The target was a DUF3892 domain-containing protein from Leuconostoc: MGRYLVYEVKYVENQISGYKHIDRVKAFNEDSGSNLEFTREEVVDHLRQAYLYNTKFYTYFKKNGVWTVGQQIILFEGKYITTVSNNKKEDNLGELPEY

The starting design was a 94-residue minibinder: QYTVAELRRILRDPRERRRFTRRVQREMAREQRRRRGRRRGRRRLTETQQEILVEYILRVLIAQRQAGRPLPSEEEIMREIIREAEREAEIQNQ

Here is the predicted structure of the unmutated complex.
């Protein structure tokens, strides 16, 4: 069972549309103890098959000084990387630190 | 037993998706009463949030079927959605 805890996000702006989207994320793999970097395409590929491989992504942040597992990261409309609390058609992982 | 065509219909038709989501909510309420009565607060996602989660899970199931894996039974699908919805509701109250 693989859980990836996403703790930092890199957004990029589309030069034509002006909209921001996720370029890549940094995640901690609970099983291996390793820090990894995933491109947007890699995250999407994993999310499309999440329940098949028992692989899940969650936000991960400090709350009152303690690293806390947050909301599950999902694909909205099959393409936007988000959580169920963010119901807009856009990539949005909330207030995670950006790099 | 759901077919891929039935799951796609639920995804494409807003009425079918709302109907399915409300069924999820009813089953969640029944399970909560069975397990613990009234002792704990009964947190749940809004209908919109639940629909977003349902859409995601059903799309993943269709993708898995297209990759050659069998679809789970209706009961297994419902149970999985309920479990995930309960977890997400609990997280929102942290």
């Amino acid at each position: 069972m693989g859980r990836y805890l996403v703790y930092e996000v890199k957004y990029v702006e589309n030069q034509i549309s002006g909209y921001k989207h996720i370029d890549r994320v940094k995640a901690f793999n609970e099983d291996s103890g390793s820090n990894l970097e995933f491109t947007r395409e890699e995250v999407v590929d994993h999310l499309r098959q999440a329940y098949l491989y028992n692989t899940k992504f969650y936000t991960y942040f400090k709350k009152n000084g303690v690293w806390t597992v947050g909301q599950q990261i999902i694909l909205f409309e099959g393409k936007y990387i988000t959580t169920v609390s963010n119901n807009k058609k856009e990539d949005n992982l909330g207030e995670l630190p950006e790099y | 037993q759901y077919t891929v065509a039935e799951l796609r219909r639920i995804l494409r038709d807003p009425r079918e998706r709302r109907r399915f989501t409300r069924r999820v909510q009813r089953e969640m309420a029944r399970e909560q009463r069975r397990r613990r009565g009234r002792r704990r607060g009964r947190r749940r996602l809004t209908e919109t949030q639940q629909e977003i989660l349902v859409e995601y899970i059903l799309r993943v199931l269709i993708a898995q079927r297209q990759a050659g894996r069998p679809l789970p039974s209706e009961e297994e699908i419902m149970r999985e959605i309920i479990r995930e919805a309960e977890r997400e509701a609990e997280i929102q109250n942290q």

The site spanned a helical stretch of the target, L47 to L52, and neighboring strands and loops carrying K56, Y58, G70 to E77 and V84 to N87. The binder met it mainly with its third and fourth helices. All structures and outcomes described here were computed, and none was measured. Each candidate was made from the working design, the best at that point, and compared with it.

The first candidate combined I52V and Q92R. In helix 3, I52 had rested against target F76, V84 and N87, while Q92 in helix 4 had hydrogen-bonded to target S85. The pair was strongly disfavored by the calculation. No reliable bound arrangement emerged. Valine may have been too short to cover that patch, or arginine a poor partner for the serine, but the effects could not be separated.

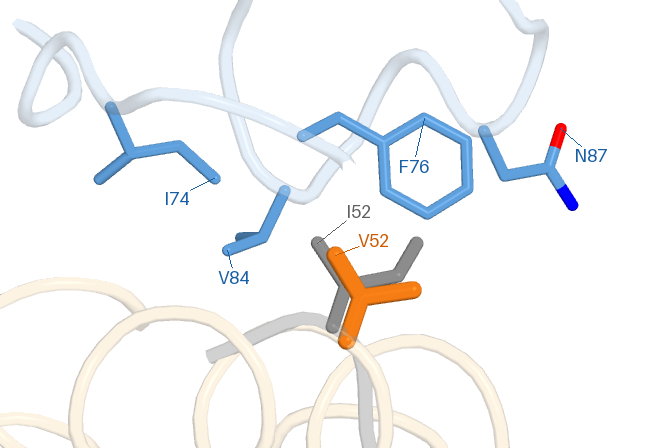
I52V overlaid on the earlier pose, with the old side chain gray, the new one orange, and target I74, F76, V84 and N87 blue. The close-ups each come from a single predicted structure, whose polar contacts are dashed; a bond that most other predictions lack is treated as absent in the text.

E80Y and E88Q came together in helix 4. E80 had touched target Y51, and E88 had lain against target Q72 and V84, hydrogen-bonding to the backbone of the former. The changes were predicted to be tolerated, with no real gain, and were not kept. Y80 met target L52, while Q88 preserved the backbone bond, suggesting that this bond did not require a charge.

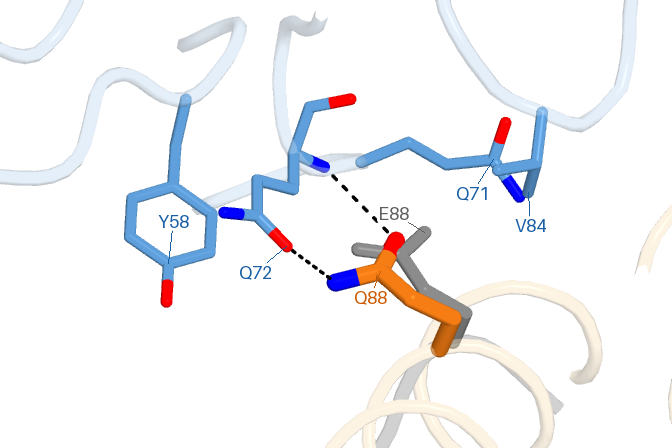
E88Q beside target Y58, Q71, Q72 and V84.

R87W replaced a helix 4 arginine that had leaned on target Y58 and hydrogen-bonded to the backbone of target G70, near the like charge of target R3. The predicted effect was strongly negative, and the binder could no longer be placed with confidence. A rigid indole probably could not reproduce the combination of a flexible stem and a hydrogen-bonding tip.

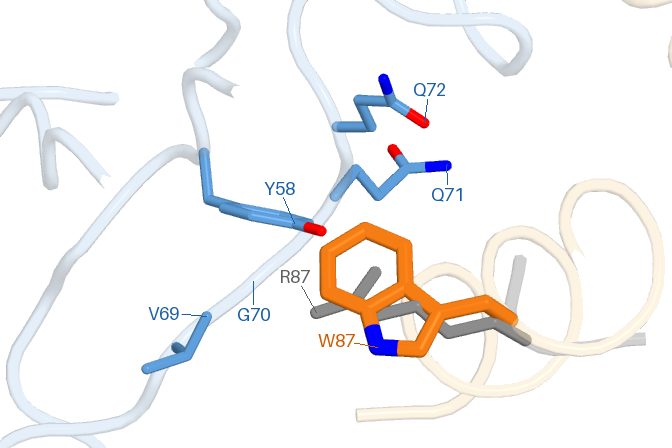
R87W superimposed on the earlier pose, with target Y58, V69, G70, Q71 and Q72.

In helix 3, E55M was paired with A63V. E55 had contacted target E77 and hydrogen-bonded to its backbone, whereas A63 had only grazed target R48. This candidate was favored by the calculation and became the working design. M55 made scant contact with target E77, V63 just brushed target R48 and Q49, and binder E88 left target V84. New packing therefore explained little. Removing an acid beside target E77 may have relieved repulsion, though neither change was tested alone.

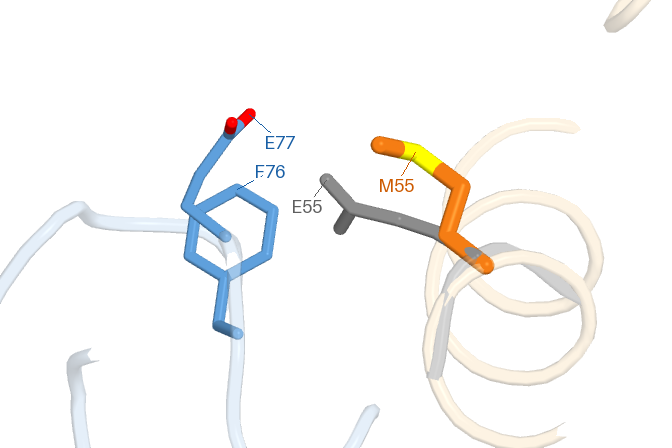
E55M next to target F76 and E77.

Q50V altered a helix 3 residue that had made no lasting contact with the target. It was predicted to be damaging and was set aside. The valine did not engage the target either, so the contacts offered no explanation.

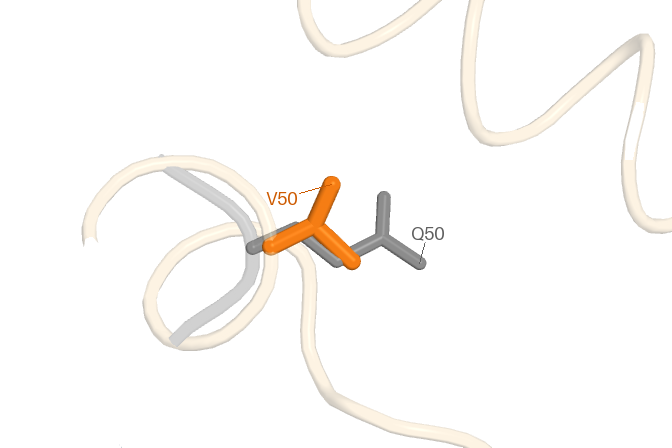
Q50V, with no target residue near enough to be drawn.

L53I exchanged the helix 3 leucine that had sat against target V84 for its isomer. The calculation disfavored it heavily and gave no dependable complex. Branching closer to the backbone may have spoiled the fit against that valine or strained the binder's helix.

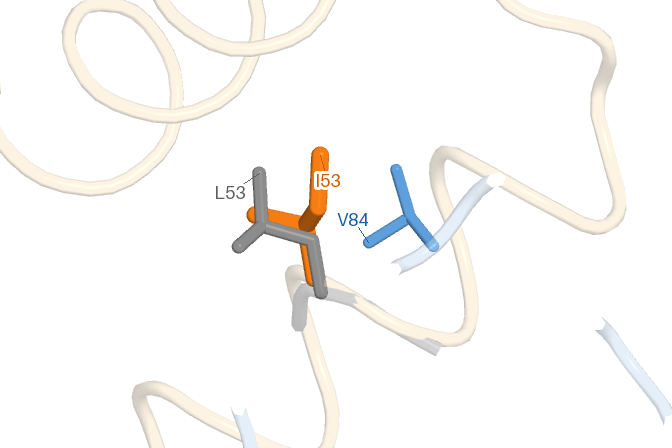
L53I placed on the earlier pose, opposite target V84.

Another candidate, R87L, returned to the arginine that had reached target Y58 and the G70 backbone. It was predicted to be severely damaging. L87 held no persistent contact, and its neighbors shifted: binder E88 traded packing against target Q72 for V84, and binder I91 left target Q71. With both leucine and tryptophan faring badly, arginine's reach and polar tip appeared to outweigh any repulsion from target R3.

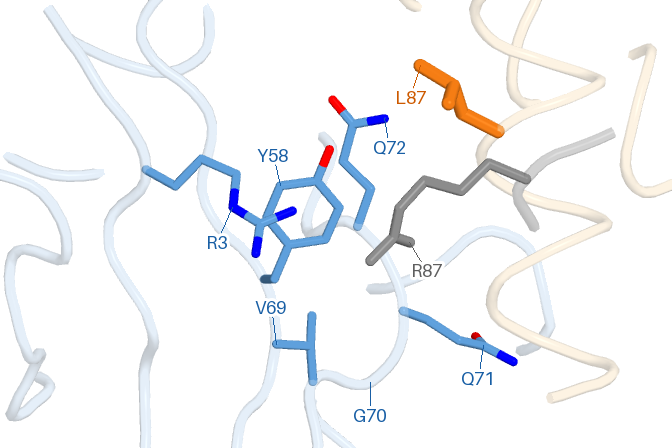
R87L among target R3, Y58, V69, G70, Q71 and Q72.

E84D shortened the helix 4 acid that had formed a salt bridge with target K56. The predicted effect was positive, and the change joined E55M and A63V in the working design. D84 retained the salt bridge while also touching target Y51 and hydrogen-bonding to it. The shorter side chain seemed to hold its carboxylate where it could serve both the lysine and the tyrosine, perhaps with less flexibility to give up.

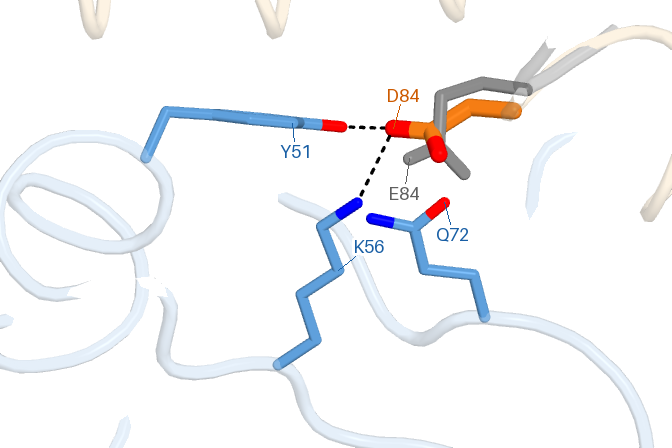
E84D with target Y51, K56 and Q72.

Near the end of helix 4, I91N and Q92Y were tried together. I91 had covered target G70 and Q71, and Q92 had hydrogen-bonded to target S85. The calculation strongly disfavored the combination, leaving its placement uncertain. Asparagine would have offered less nonpolar surface to the strand, and tyrosine may have been too bulky beside the serine. Either could have been responsible.

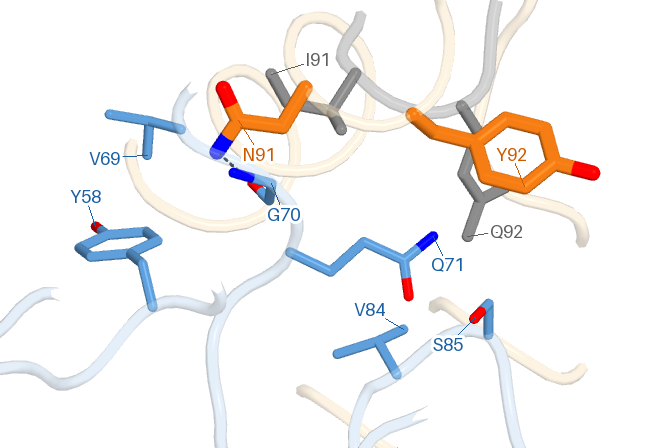
I91N and Q92Y near target Y58, V69, G70, Q71, V84 and S85.

L53A, R69Y and E88Y spanned helix 3, the connecting loop and helix 4. L53 had met target V84, R69 had touched target L52, and E88 had lain along target Q71 and Q72 with a hydrogen bond to the latter's backbone. Together they were predicted to be highly damaging. No trustworthy complex was available to apportion the loss. Alanine plausibly left a gap, and a ring at position 88 may have disrupted the bond that glutamine had preserved.

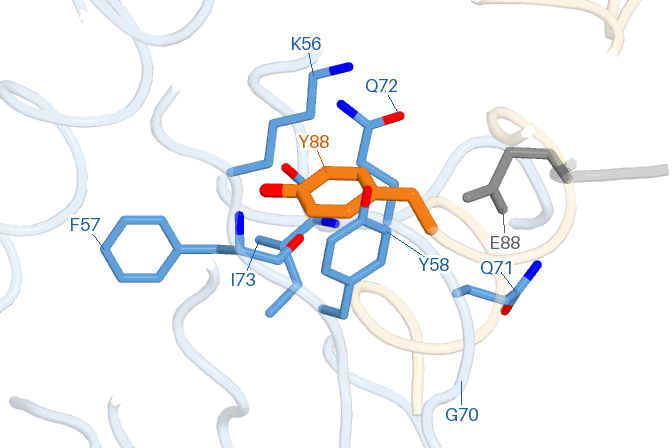
E88Y overlaid on the earlier pose, with target K56 to Y58 and G70 to I73.

The next candidate carried I57P, Q64R and R69Q. I57 in helix 3 had contacted target Y51, while Q64 in the same helix and R69 in the loop had both met target L52. The predicted effect was sharply negative, and the binder found no convincing position. Proline was a natural suspect because it breaks a helix's backbone hydrogen bonding, although the other changes may have contributed.

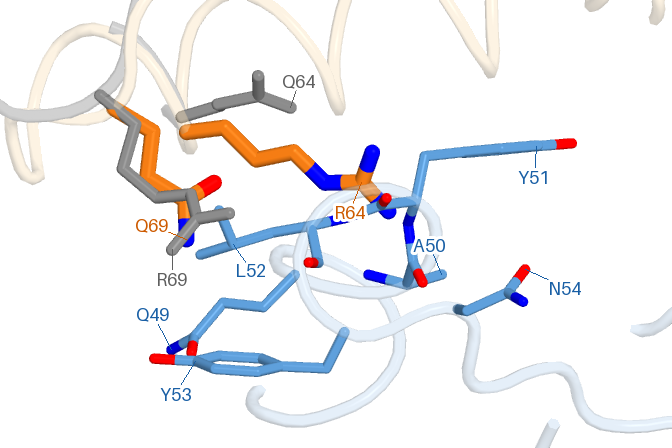
Q64R and R69Q superimposed on the earlier pose, alongside target Q49 to N54.

Q49L, Y56W and Q92M followed. Binder Q49 had touched target V84, and Q92 had bonded to target S85. Y56, in the middle of helix 3, had nestled among target L47, Y51, I74 and L75 and hydrogen-bonded to the L47 backbone. This set was heavily disfavored by the calculation, with no reliable interface to inspect. Tryptophan is larger than tyrosine and lacks its hydroxyl, so it may have suited that pocket poorly, but it was not tested separately.

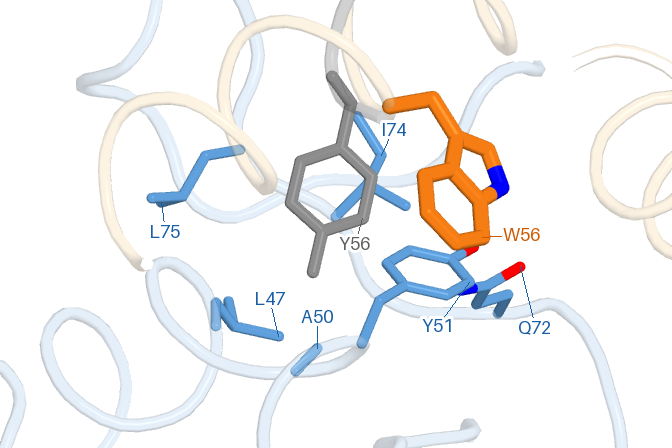
Y56W set on the earlier pose, among target L47, A50, Y51, Q72, I74 and L75.

D84Y and E88T replaced two acids on helix 4. D84 had engaged target Y51 and K56, and E88 had engaged target Q71 and Q72. The pair was predicted to be very damaging, and its bound geometry remained unresolved. Tyrosine could not supply the salt bridge, and threonine was probably too short to reach the target backbone, so both were plausible causes.

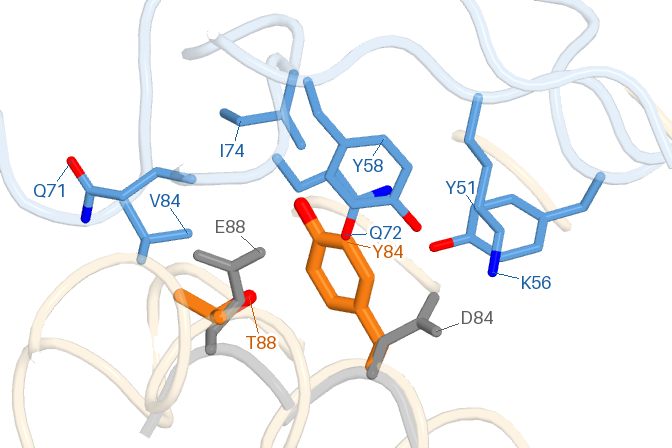
D84Y and E88T overlaid on the earlier pose, facing target Y51, K56, Y58, Q71, Q72, I74 and V84.

Q64A trimmed the helix 3 glutamine that had rested on target L52. The predicted effect was large and negative. A64 scarcely reached that leucine. Farther away, binder Q49 gained contact with target S85, but R87 and Q92 lost their hydrogen bonds to target G70 and S85, respectively. In this sequence, the smaller residue apparently let the binder settle differently, at a cost to helix 4.

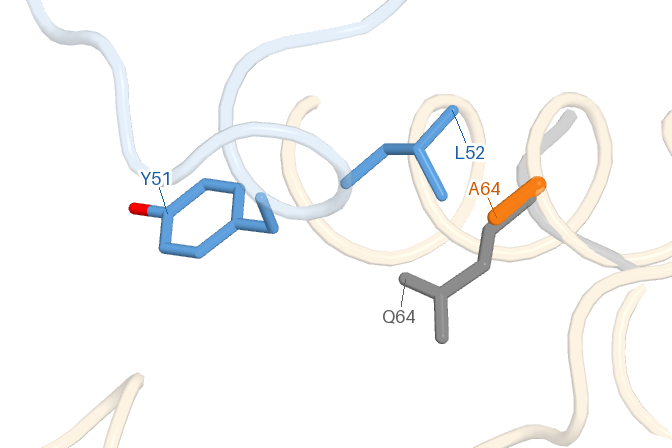
Q64A beside target Y51 and L52.

Q49E and L53F changed residues a turn apart on helix 3, both of which had contacted target V84. The calculation disfavored them by a wide margin and could not settle on a complex. A charge beside the nonpolar valine, or crowding by the phenyl ring, might have accounted for it.

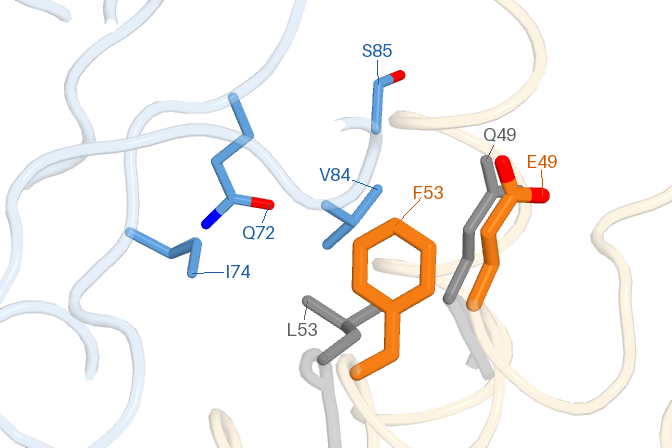
L53F and Q49E placed on the earlier pose, near target Q72, I74, V84 and S85.

R83L replaced a helix 4 arginine that had sat close to the like charge of target K56. It was predicted to be strongly damaging. L83 had no consistent partner on the target. Binder E88 regained target V84, but binder Q49 lost it, and R87 came away from target Y58 and G70. R83 may have helped position helix 4 indirectly, since its own contacts did not explain its value.

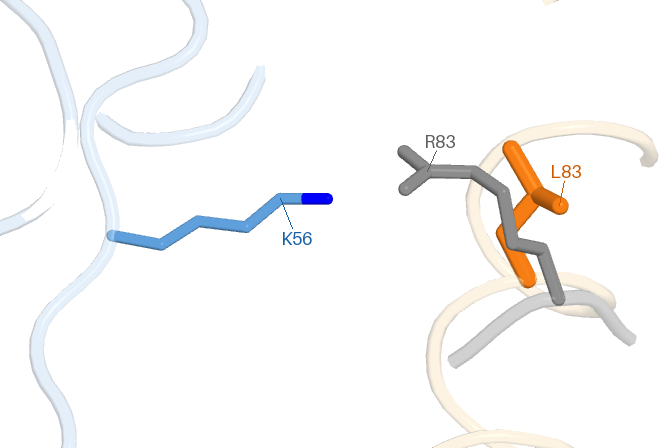
R83L opposite target K56.

Q50V and Q64A were then combined with E76V in helix 4. Q64 had lain against target L52, while neither Q50 nor E76 had maintained contact with the target. The combination was predicted to be advantageous, and all three changes entered the working design. A64 now packed against target Y51 and L52, binder A67 reached L52, and binder R69 hydrogen-bonded to that leucine's backbone, although binder I91 lost target Q71. V50 and V76 stayed out of the interface.

Since Q50V and Q64A had each been disfavored alone, their effects evidently depended on context. The small alanine may have let the end of helix 3 approach more closely once the other changes had adjusted the binder. E76V was never tried alone and could not be given the credit.

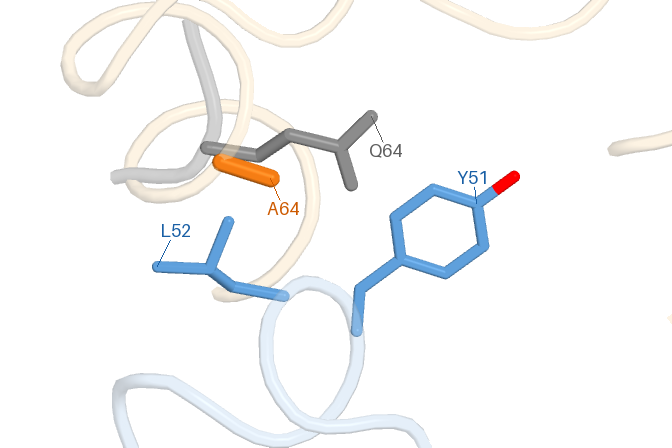
Q64A in the combined candidate, with target Y51 and L52.

I52Q, V63H and Q94E were introduced together. I52 had covered target F76, V84 and N87, V63 had skimmed target R48 and Q49, and the backbone of the terminal Q94 had hydrogen-bonded to target K63. The predicted effect was markedly negative, with no credible docking. A polar amide on the largely nonpolar patch at position 52 was a reasonable explanation, though not an isolated one.

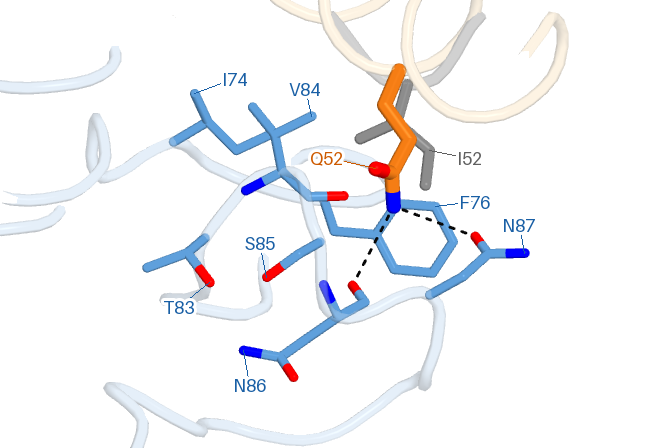
I52Q near target I74, F76 and T83 to N87.

R69L replaced the loop arginine, which by then had hydrogen-bonded to the backbones of target Y51 and L52. The change was strongly disfavored by the calculation, and the complex became uncertain. Leucine's side chain cannot donate hydrogen bonds, so the loop probably lost its hold on the carbonyls at the end of the target helix.

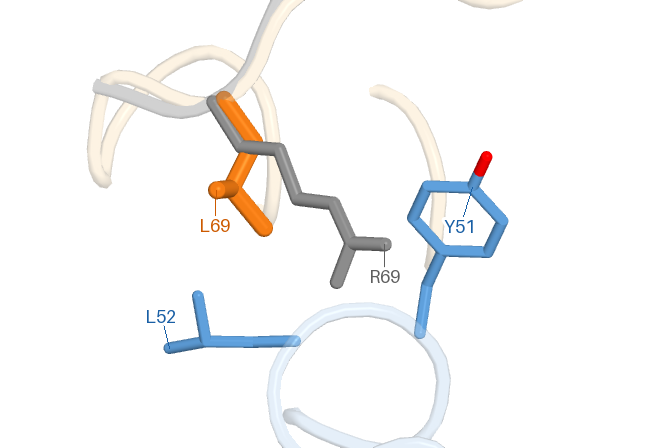
R69L superimposed on the earlier pose, beside target Y51 and L52.

The best design overall carried Q50V, E55M, A63V, Q64A, E76V and E84D. It was strongly favored over the start by the calculation, and its interface was predicted with confidence.

Its sequence was: QYTVAELRRILRDPRERRRFTRRVQREMAREQRRRRGRRRGRRRLTETQVEILVMYILRVLIVARQAGRPLPSEEVIMREIIRDAEREAEIQNQ

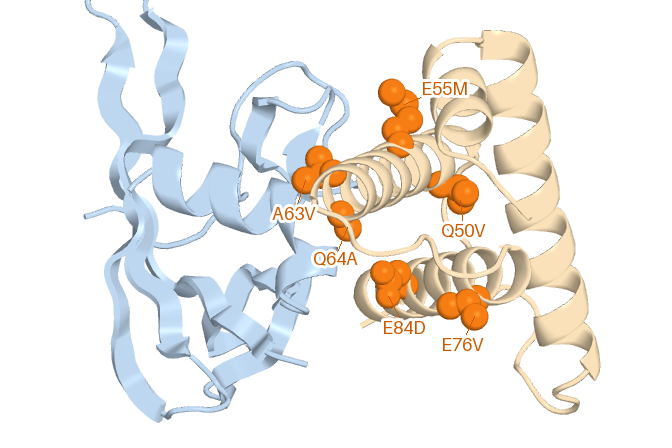
The whole final complex, with the target pale blue, the binder pale orange and the side chains that differ from the start as orange spheres.

Taken together, the predictions favored a binder with closely fitted, largely nonpolar side chains on helix 3 and polar anchors on helix 4 and the loop. I52 and L53 covered the patch around target V84, and Y56 combined ring packing against target L47, I74 and L75 with a backbone hydrogen bond. The case for leucine at 53 was the clearest, since even isoleucine was disfavored, whereas positions 52 and 56 were only changed alongside others. Binder V60, L61, A64, A67 and P72 made a nonpolar surface for target Y51 and L52, with alanine at 64 favored only in the company of V50 and V76.

Among the polar positions, the predictions favored arginine at 69 and 87 to reach the target backbone, and a short acid at 84 opposite target K56. That salt bridge persisted in the final model, although the hydrogen bond from D84 to target Y51 did not. Position 88 accepted glutamate or glutamine for the backbone of target Q72, and I91 lay over target G70. The acid at 55, beside target E77, appeared dispensable.

The calculation argued against hydrophobic replacements for R69, R83 or R87, even where a like charge lay nearby. Less directly, through combined changes, it also argued against proline within helix 3, new polar or charged residues facing target V84, and aromatic rings at binder positions 84, 88 and 92.